# Shaping an antibody against a succinate dehydrogenase flavin-adding protein

The target was the succinate dehydrogenase flavin-adding protein (antitoxin of the CptAB toxin-antitoxin system) from a Hyphomicrobiales bacterium.

Target sequence: MIKNLPDTQNRRKRVLWRARHRGMKEMDLMLGRYAEQNLAGMNEAQLTEFETILEVSDALLLDWLTGKSETPDDFQTVMFTQIKSQSFLTSDYKKL

Starting antibody Fv, numbered sequentially along each chain: VH: QVQLVQSGPEVKKPGTSMKISCKASGFTLTNRAVQWVRQARGQRLEWIGWIIVGPGSTNYAQKFQERVTITRDMSTSTAYMELSSLRSEDTAVYYCAAELKPGFTLGYWGQGTLVTVSS VL: DIQMTQSPSSLSASVGDRVTITCRASQSVRSNLNWYQQKPGRAPKLLIYAASSLHSGVPSRFSGSGSGTDFTLTISSLQPEDFATYYCQQNLRLPLTFGQGTKLEIK

Predicted starting complex, target first:
């Protein structure tokens, strides 16, 4: 039985990797930056919500973020609103 | 020490505007929301809206959408809330508040600003 | 909007009593539920976040429980400084919403 394995620590590492490696540049930056800044402070429920957002395709997320389609009710949350704001906090990227 | 300090009380006539300042010291506001909440005498706390300080993105409760403007000045670490077309029902104590950590918790509160709207 | 309803609206208790206050959400807020203490003329003070997590510096006699729609704040042994009004607040969805408050008075 591996239930003493630090599940939360391994889970956070997997979540960070998934957030950084989406394949679309905009999504990698937005989700990756949010994860870098917030992941250590998330509890189990917040991790689950973030993981659910990470399971959405980049194309669909982009459509919601740009308003091409309406964000589903289940994703109209404080967390999604904060993620949406991350693209304006990537000034380091723009300087490169 | 972490602190939010608000501007002093105001007495206003109906139909005018008021603007409250909220200065932060002792912590970084970037990546944080500064939120505004009000409380009329004997009433529950009511969320007005927030500003995410880095990008300046705002969200307002629908009740206030047409009358509220939340702004910030990053050079002075100060957020502002302006409410226009004041009514007697807007008489309340107004609070600014900020997240304790990245996430969803209002751990830092200003001291409150009483705004009285009377003719 | 998510309506938050507290019970009771007011409560009289003695120092040393165990006090329980409840909060019900009109729809699930999962564990996104905070508790605040407010004394007259003062700003609210965070006690509990994420339904059950004790904020730094808050005495261990305070505890929170629940998830979904039903939540409880408990003070295990009431102290003189605990007489105040208590508010729950959900932060799952915008607009953020507060309960109407529970006033805890000395008996």

Every structure and binding outcome here came from computation, not experiment.

## Heavy-chain CDR-H2 and CDR-H3, light-chain CDR-L1

Round 1 swapped heavy-chain Pro55 to Ser, and predicted affinity decreased. This CDR-H2 proline had rested against the target's Phe88 and Leu89, whereas the variant could not be placed reliably. Serine is polar and more flexible, so it probably gave up nonpolar contact, loop rigidity or both. The starting design remained the current lead.

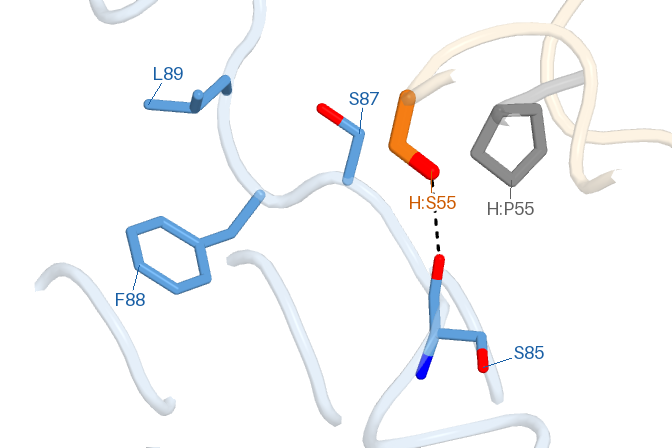
Heavy-chain Pro55 to Ser near target Phe88 and Leu89, with the old side chain gray, the new one orange and target residues blue. Only one of the repeated predictions is pictured each time, with dashes for its possible hydrogen bonds; the text goes by what most predictions agree on, which may be fewer bonds.

Round 2 paired heavy-chain Phe104 to Glu with light-chain Arg30 to Tyr, and predicted affinity fell sharply. Phe104, in CDR-H3, had lain against target Gln46, Val78, Met79 and Gln82, while Arg30, in CDR-L1, had formed a salt bridge with target Glu49. No dependable pose emerged. A negative charge beside valine and methionine may have been costly, but either swap could have been responsible.

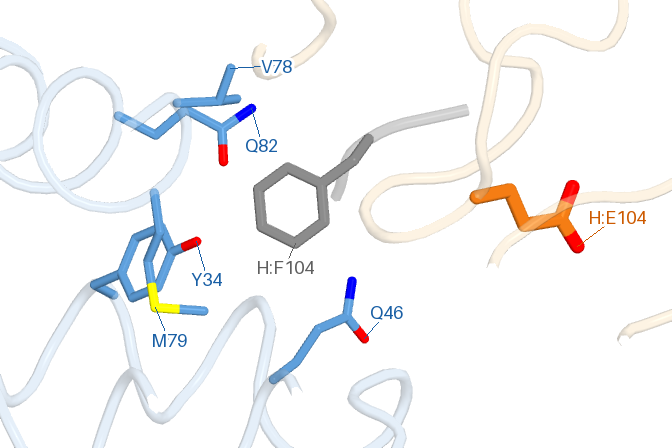
Heavy-chain Phe104 to Glu, overlaid on the earlier pose near target Val78, Met79 and Gln82.

In round 3, heavy-chain Phe104 to Trp with light-chain Arg30 to Ser was predicted to be harmful. The binding geometry was again uncertain. Tryptophan might have crowded the patch around target Val78, and serine lacked arginine's reach and charge. Neither pair was kept.

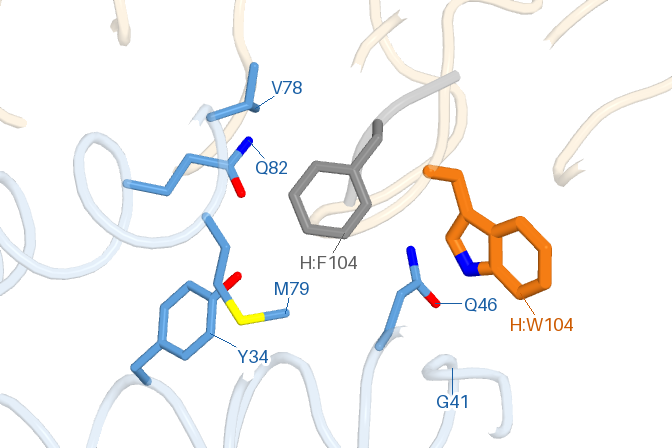
Heavy-chain Phe104 to Trp, overlaid on the earlier pose near target Tyr34, Val78 and Met79.

## Heavy-chain CDR-H1 and light-chain CDR-L3

Round 4 changed heavy-chain Thr30 to Pro, and predicted affinity increased. Neither residue touched the target consistently, so contacts did not explain the gain. Proline restricts the backbone and may have steadied CDR-H1. This variant became the current lead.

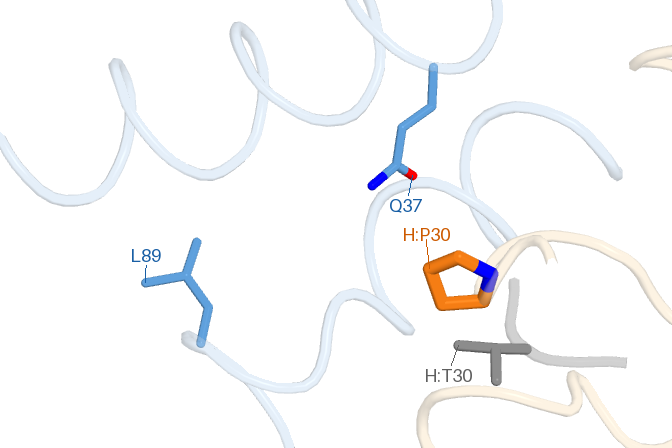
Heavy-chain Thr30 to Pro, with target Gln37 and Leu89.

Light-chain Arg93 to Lys, in round 5, was predicted to be harmless but brought no gain. The CDR-L3 arginine had made a salt bridge with target Asp73 and hydrogen bonds to the backbones of Asp73 and Gln76. Lysine preserved both Asp73 interactions, suggesting that either long, positive side chain could serve. The current lead kept arginine.

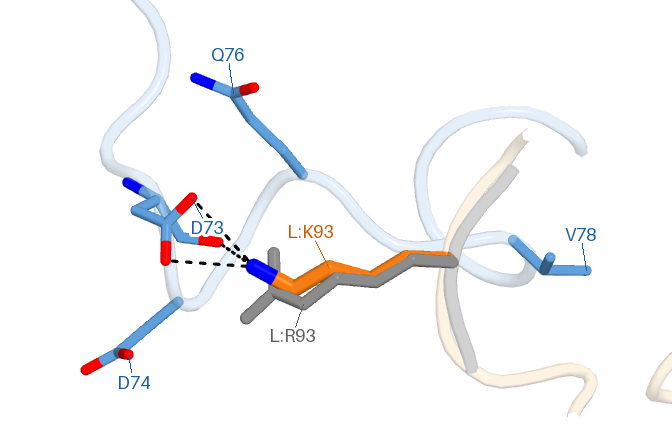
Light-chain Arg93 to Lys beside target Asp73 and Gln76.

Round 6 tried heavy-chain Asn31 to Thr, which was predicted to be very harmful. In the current lead, this CDR-H1 asparagine leaned on target Gln37 and hydrogen-bonded to both Gln37 and Gln86. The variant had no convincing placement. Threonine is also polar, but its short, branched side chain probably could not reproduce the amide's bonding geometry.

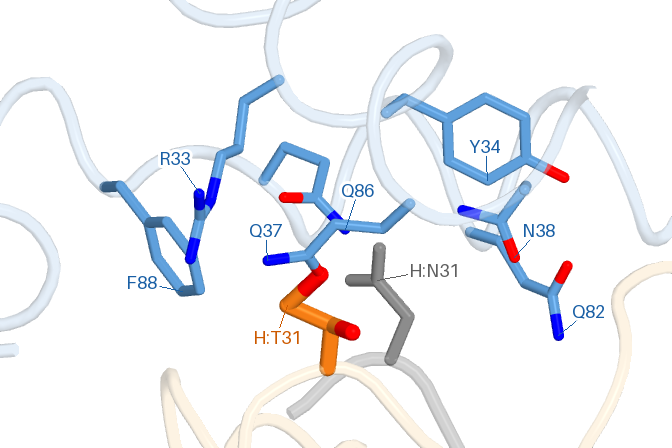
Heavy-chain Asn31 to Thr among target Gln37, Asn38 and Gln86.

Round 7 combined light-chain Ser53 to Arg with light-chain Arg93 to Tyr, and predicted affinity decreased steeply. Ser53, in CDR-L2, had only grazed target Asn43, while Arg93 had held target Asp73. The new pose was unresolved. Losing that charge pair was a plausible cause, although the bulkier residue at position 53 could also have interfered.

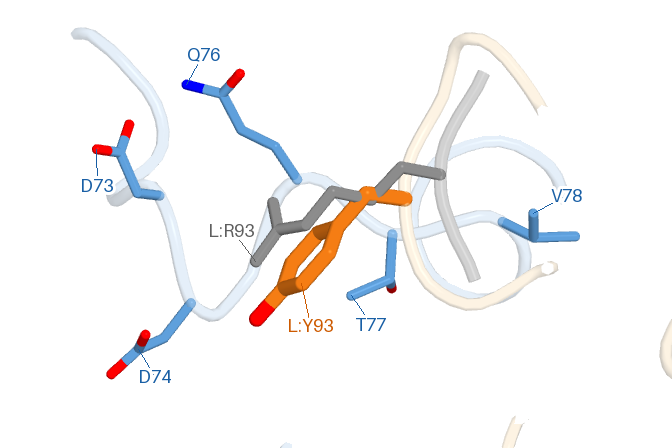
Light-chain Arg93 to Tyr near target Asp73, Asp74 and Gln76.

## The interface around target Gly41 and Val78

Round 8 made three swaps: heavy-chain Lys101 to Phe, heavy-chain Gly103 to Asn and light-chain Leu92 to Tyr. Predicted affinity was essentially unchanged, and none was kept. Position 101 still lacked a steady contact, and Asn103 only brushed target Gly41 and Gln46. Tyr92, like leucine, sat against target Thr77 and kept a backbone-to-backbone hydrogen bond with Val78, a bond that needs no particular side chain. Elsewhere, light-chain Leu94 gained contact with target Thr81, while light-chain Arg30 lost its links to target Glu49 and Asp74.

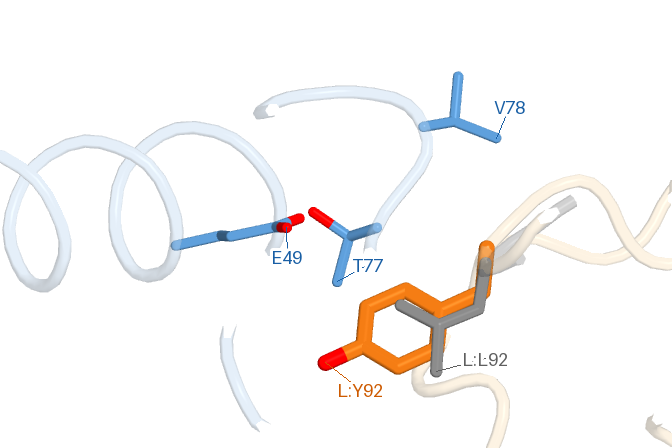
Light-chain Leu92 to Tyr beside target Glu49, Thr77 and Val78.

In round 9, light-chain Tyr49 to Trp and Ala50 to Ile were together predicted to be harmless. Framework position 49 stayed peripheral, skimming target Gly41 instead of Asn43. The larger Ile50, in CDR-L2, settled against target Asn43 and Gln46, yet the added contact brought no net benefit. The current lead stood.

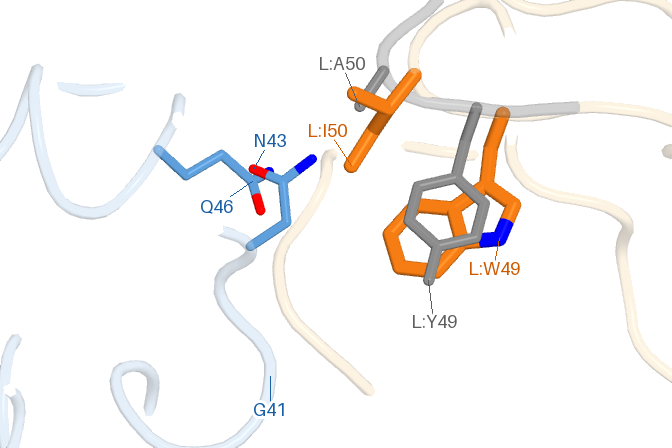
Light-chain Ala50 to Ile and Tyr49 to Trp, with target Gly41, Asn43 and Gln46.

## The loops along target Asp73 to Ser85

Round 10 brought together heavy-chain Pro55 to Thr, light-chain Tyr49 to Gly and light-chain Leu94 to Ile. A large decrease in predicted affinity followed. In the current lead, Pro55 met target Ser85, Leu94 met target Val78, and Tyr49 hardly reached target Asn43. The variant gave no trustworthy pose. Losing proline's rigidity would fit round 1, but a framework glycine or altered branching at position 94 might also have mattered.

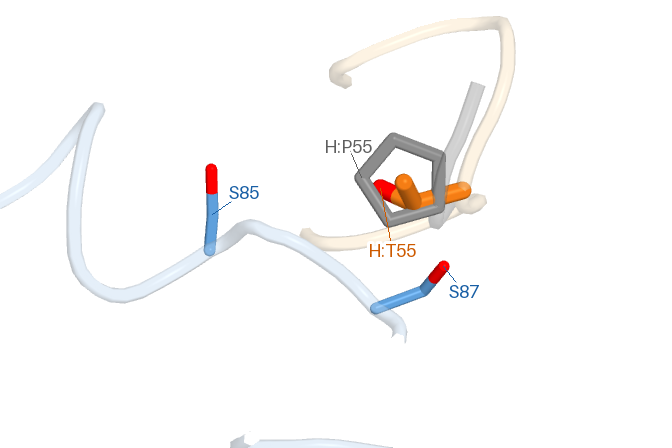
Heavy-chain Pro55 to Thr, overlaid on the earlier pose near target Ser85 and Ser87.

Round 11 swapped light-chain Arg93 to Asn alone, and predicted affinity dropped greatly. The antibody could no longer be positioned with confidence. Short, neutral asparagine cannot form a salt bridge with target Asp73. Set beside the tolerated lysine, this suggested that the position needed charge and reach as well as hydrogen-bond donors.

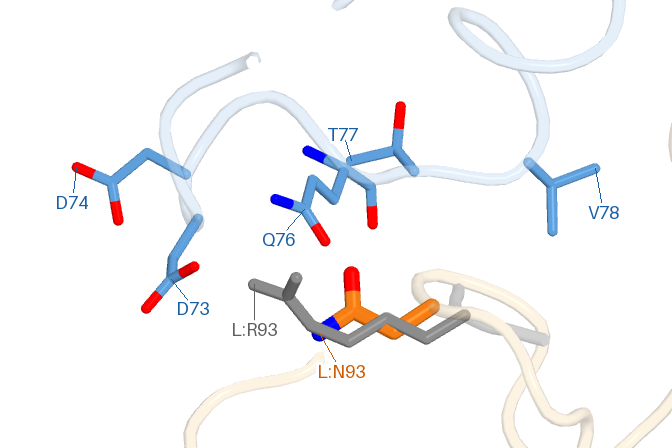
Light-chain Arg93 to Asn near target Asp73 and Gln76.

Round 12 changed heavy-chain Ile52 to Leu, Pro55 to Ile and Ser57 to Asp, a set predicted to be strongly harmful. Ile52 had pressed against target Gln82, while Pro55 and, faintly, Ser57 had touched target Ser85. No reliable complex resulted. Nonpolar character at position 55 was not enough in this combination, perhaps because CDR-H2 depended on proline's shape, though no swap was isolated.

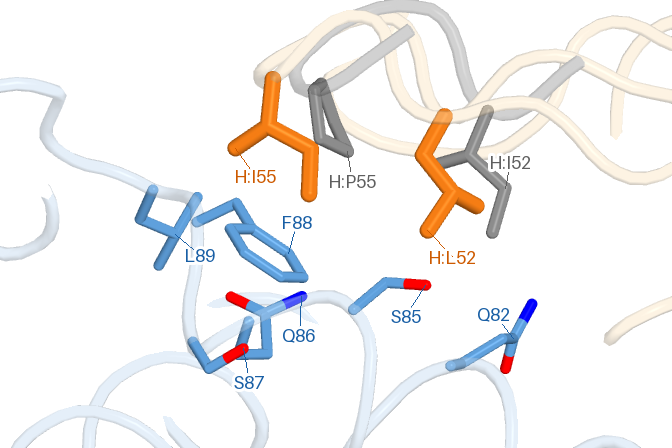
Heavy-chain Pro55 to Ile and Ile52 to Leu near target Gln82, Ser85 and Phe88.

With light-chain Leu92 to Phe and Arg93 to Asn in round 13, predicted affinity decreased markedly. These residues had engaged target Asp73 and Gln76 through Val78, and their replacements could not be placed securely. An aromatic residue at position 92 had been tolerated in round 8, so Asn93, already damaging alone, was the likelier cause.

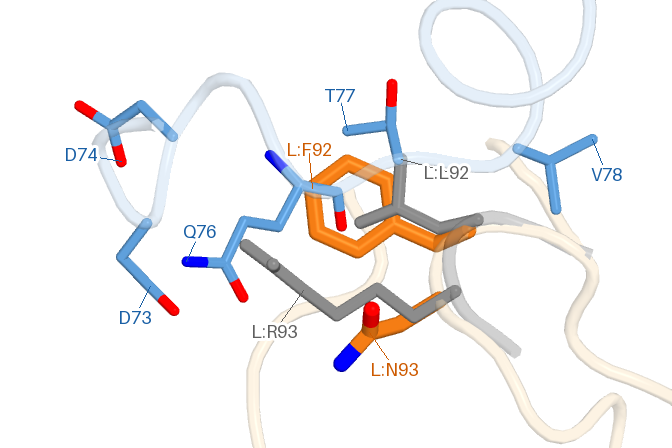
Light-chain Leu92 to Phe and Arg93 to Asn, overlaid on the earlier pose near target Asp73, Thr77 and Val78.

Round 14 changed heavy-chain Phe104 to Val and left predicted affinity about level. The ring's contacts with target Val78 and Gln82 disappeared, and valine made no lasting replacements. The ring therefore seemed dispensable in this design, and rounds 2 and 3 may have reflected the incoming residues or the loss of light-chain Arg30. The round 4 design remained the current lead.

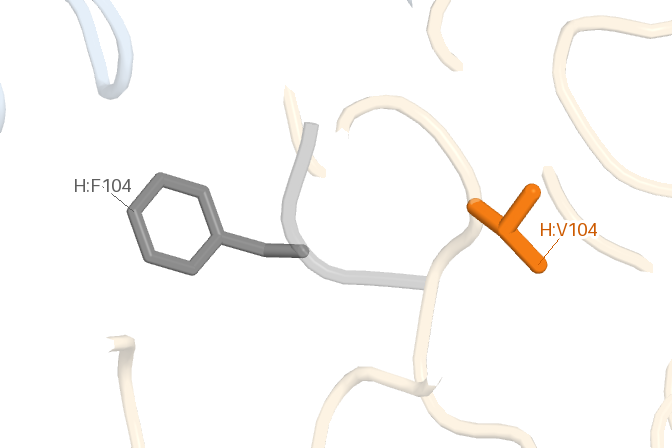
Heavy-chain Phe104 to Val, with the old binder overlaid on the new pose and no target residue close enough to draw.

## The heavy-chain loops and their light-chain partners

Round 15 combined heavy-chain Lys101 to Asn, heavy-chain Gly103 to Pro and light-chain Arg93 to Lys. The set was predicted to be helpful and entered the current lead. Pro103 rested on target Gly41, where glycine had merely grazed Gln46. Asn101 made no steady contact, and Lys93 retained arginine's bonds to target Asp73 and Gln76.

Elsewhere, heavy-chain Pro55 and Phe104 gained contacts with target Phe88 and Tyr34, respectively, and light-chain Asn32 hydrogen-bonded to target Glu49. Heavy-chain Pro102 lost contact with target Asn38 and Gly41. Since Lys93 alone had changed little, the CDR-H3 swaps probably contributed, perhaps by stiffening the loop.

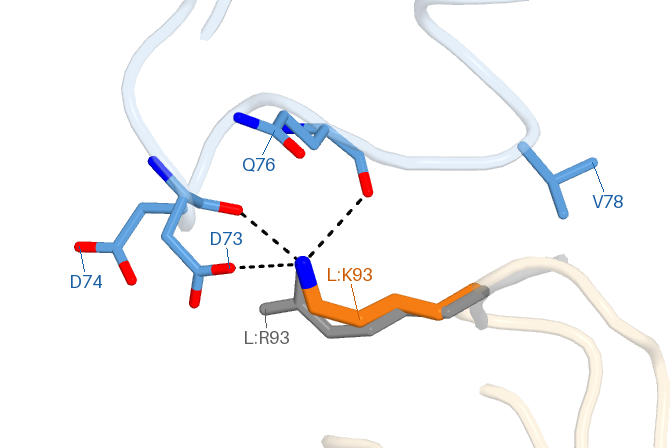
Light-chain Arg93 to Lys with target Asp73, Asp74 and Gln76.

Round 16 paired heavy-chain Gly54 to Asn with light-chain Tyr49 to Thr, and predicted affinity increased. Position 54, previously without a steady partner, gained a backbone hydrogen bond to target Gln86. Thr49 gave up tyrosine's faint contacts with target Gly41, Asn43 and Gln46.

Heavy-chain Ile52 shifted from target Ser85 to Gln82, while heavy-chain Asn101 and Pro103 picked up target Gly41 and Met42, respectively. The previous round's new contacts with target Tyr34 and Glu49 were lost. The added hydrogen bond may have helped, but neither swap was tested alone. Both were kept.

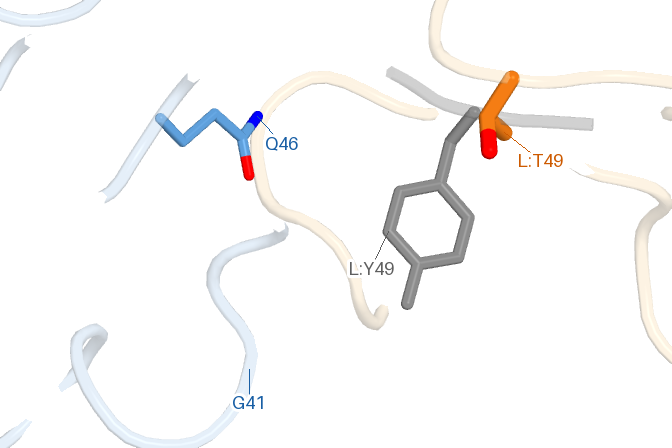
Light-chain Tyr49 to Thr near target Gly41 and Gln46.

## The whole interface

The round 16 design was the best overall, with a confidently modelled interface and much higher predicted affinity than the start. It carried heavy-chain Pro30, Asn54, Asn101 and Pro103, plus light-chain Thr49 and Lys93.

Final sequence: VH: QVQLVQSGPEVKKPGTSMKISCKASGFTLPNRAVQWVRQARGQRLEWIGWIIVNPGSTNYAQKFQERVTITRDMSTSTAYMELSSLRSEDTAVYYCAAELNPPFTLGYWGQGTLVTVSS VL: DIQMTQSPSSLSASVGDRVTITCRASQSVRSNLNWYQQKPGRAPKLLITAASSLHSGVPSRFSGSGSGTDFTLTISSLQPEDFATYYCQQNLKLPLTFGQGTKLEIK

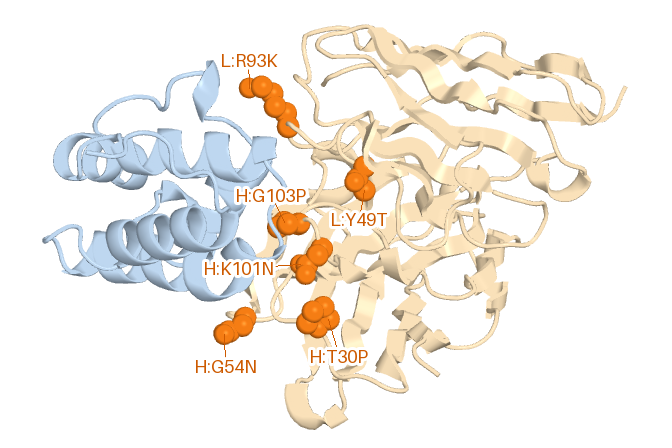
The final complex, with the target pale blue, the binder pale orange and side chains that differ from the start as orange spheres.

The predictions favored a long, positive side chain, Arg or Lys, at light-chain position 93 facing target Asp73. They also favored the amide of heavy-chain Asn31 beside target Gln37. Heavy-chain Trp50 and Phe104 and light-chain Leu92 and Leu94 supplied nonpolar cover around target Val78, although Val104 was tolerated. Heavy-chain Glu99, never varied, hydrogen-bonded to target Gln82.

Proline was favored at heavy-chain positions 30 and 55 and, alongside other swaps, at 103, possibly for loop shape. The predictions argued against neutralizing light-chain position 93, putting threonine at heavy-chain position 31 or replacing heavy-chain Pro55. They also disfavored an acidic or larger residue at heavy-chain position 104 when combined with the loss of light-chain Arg30.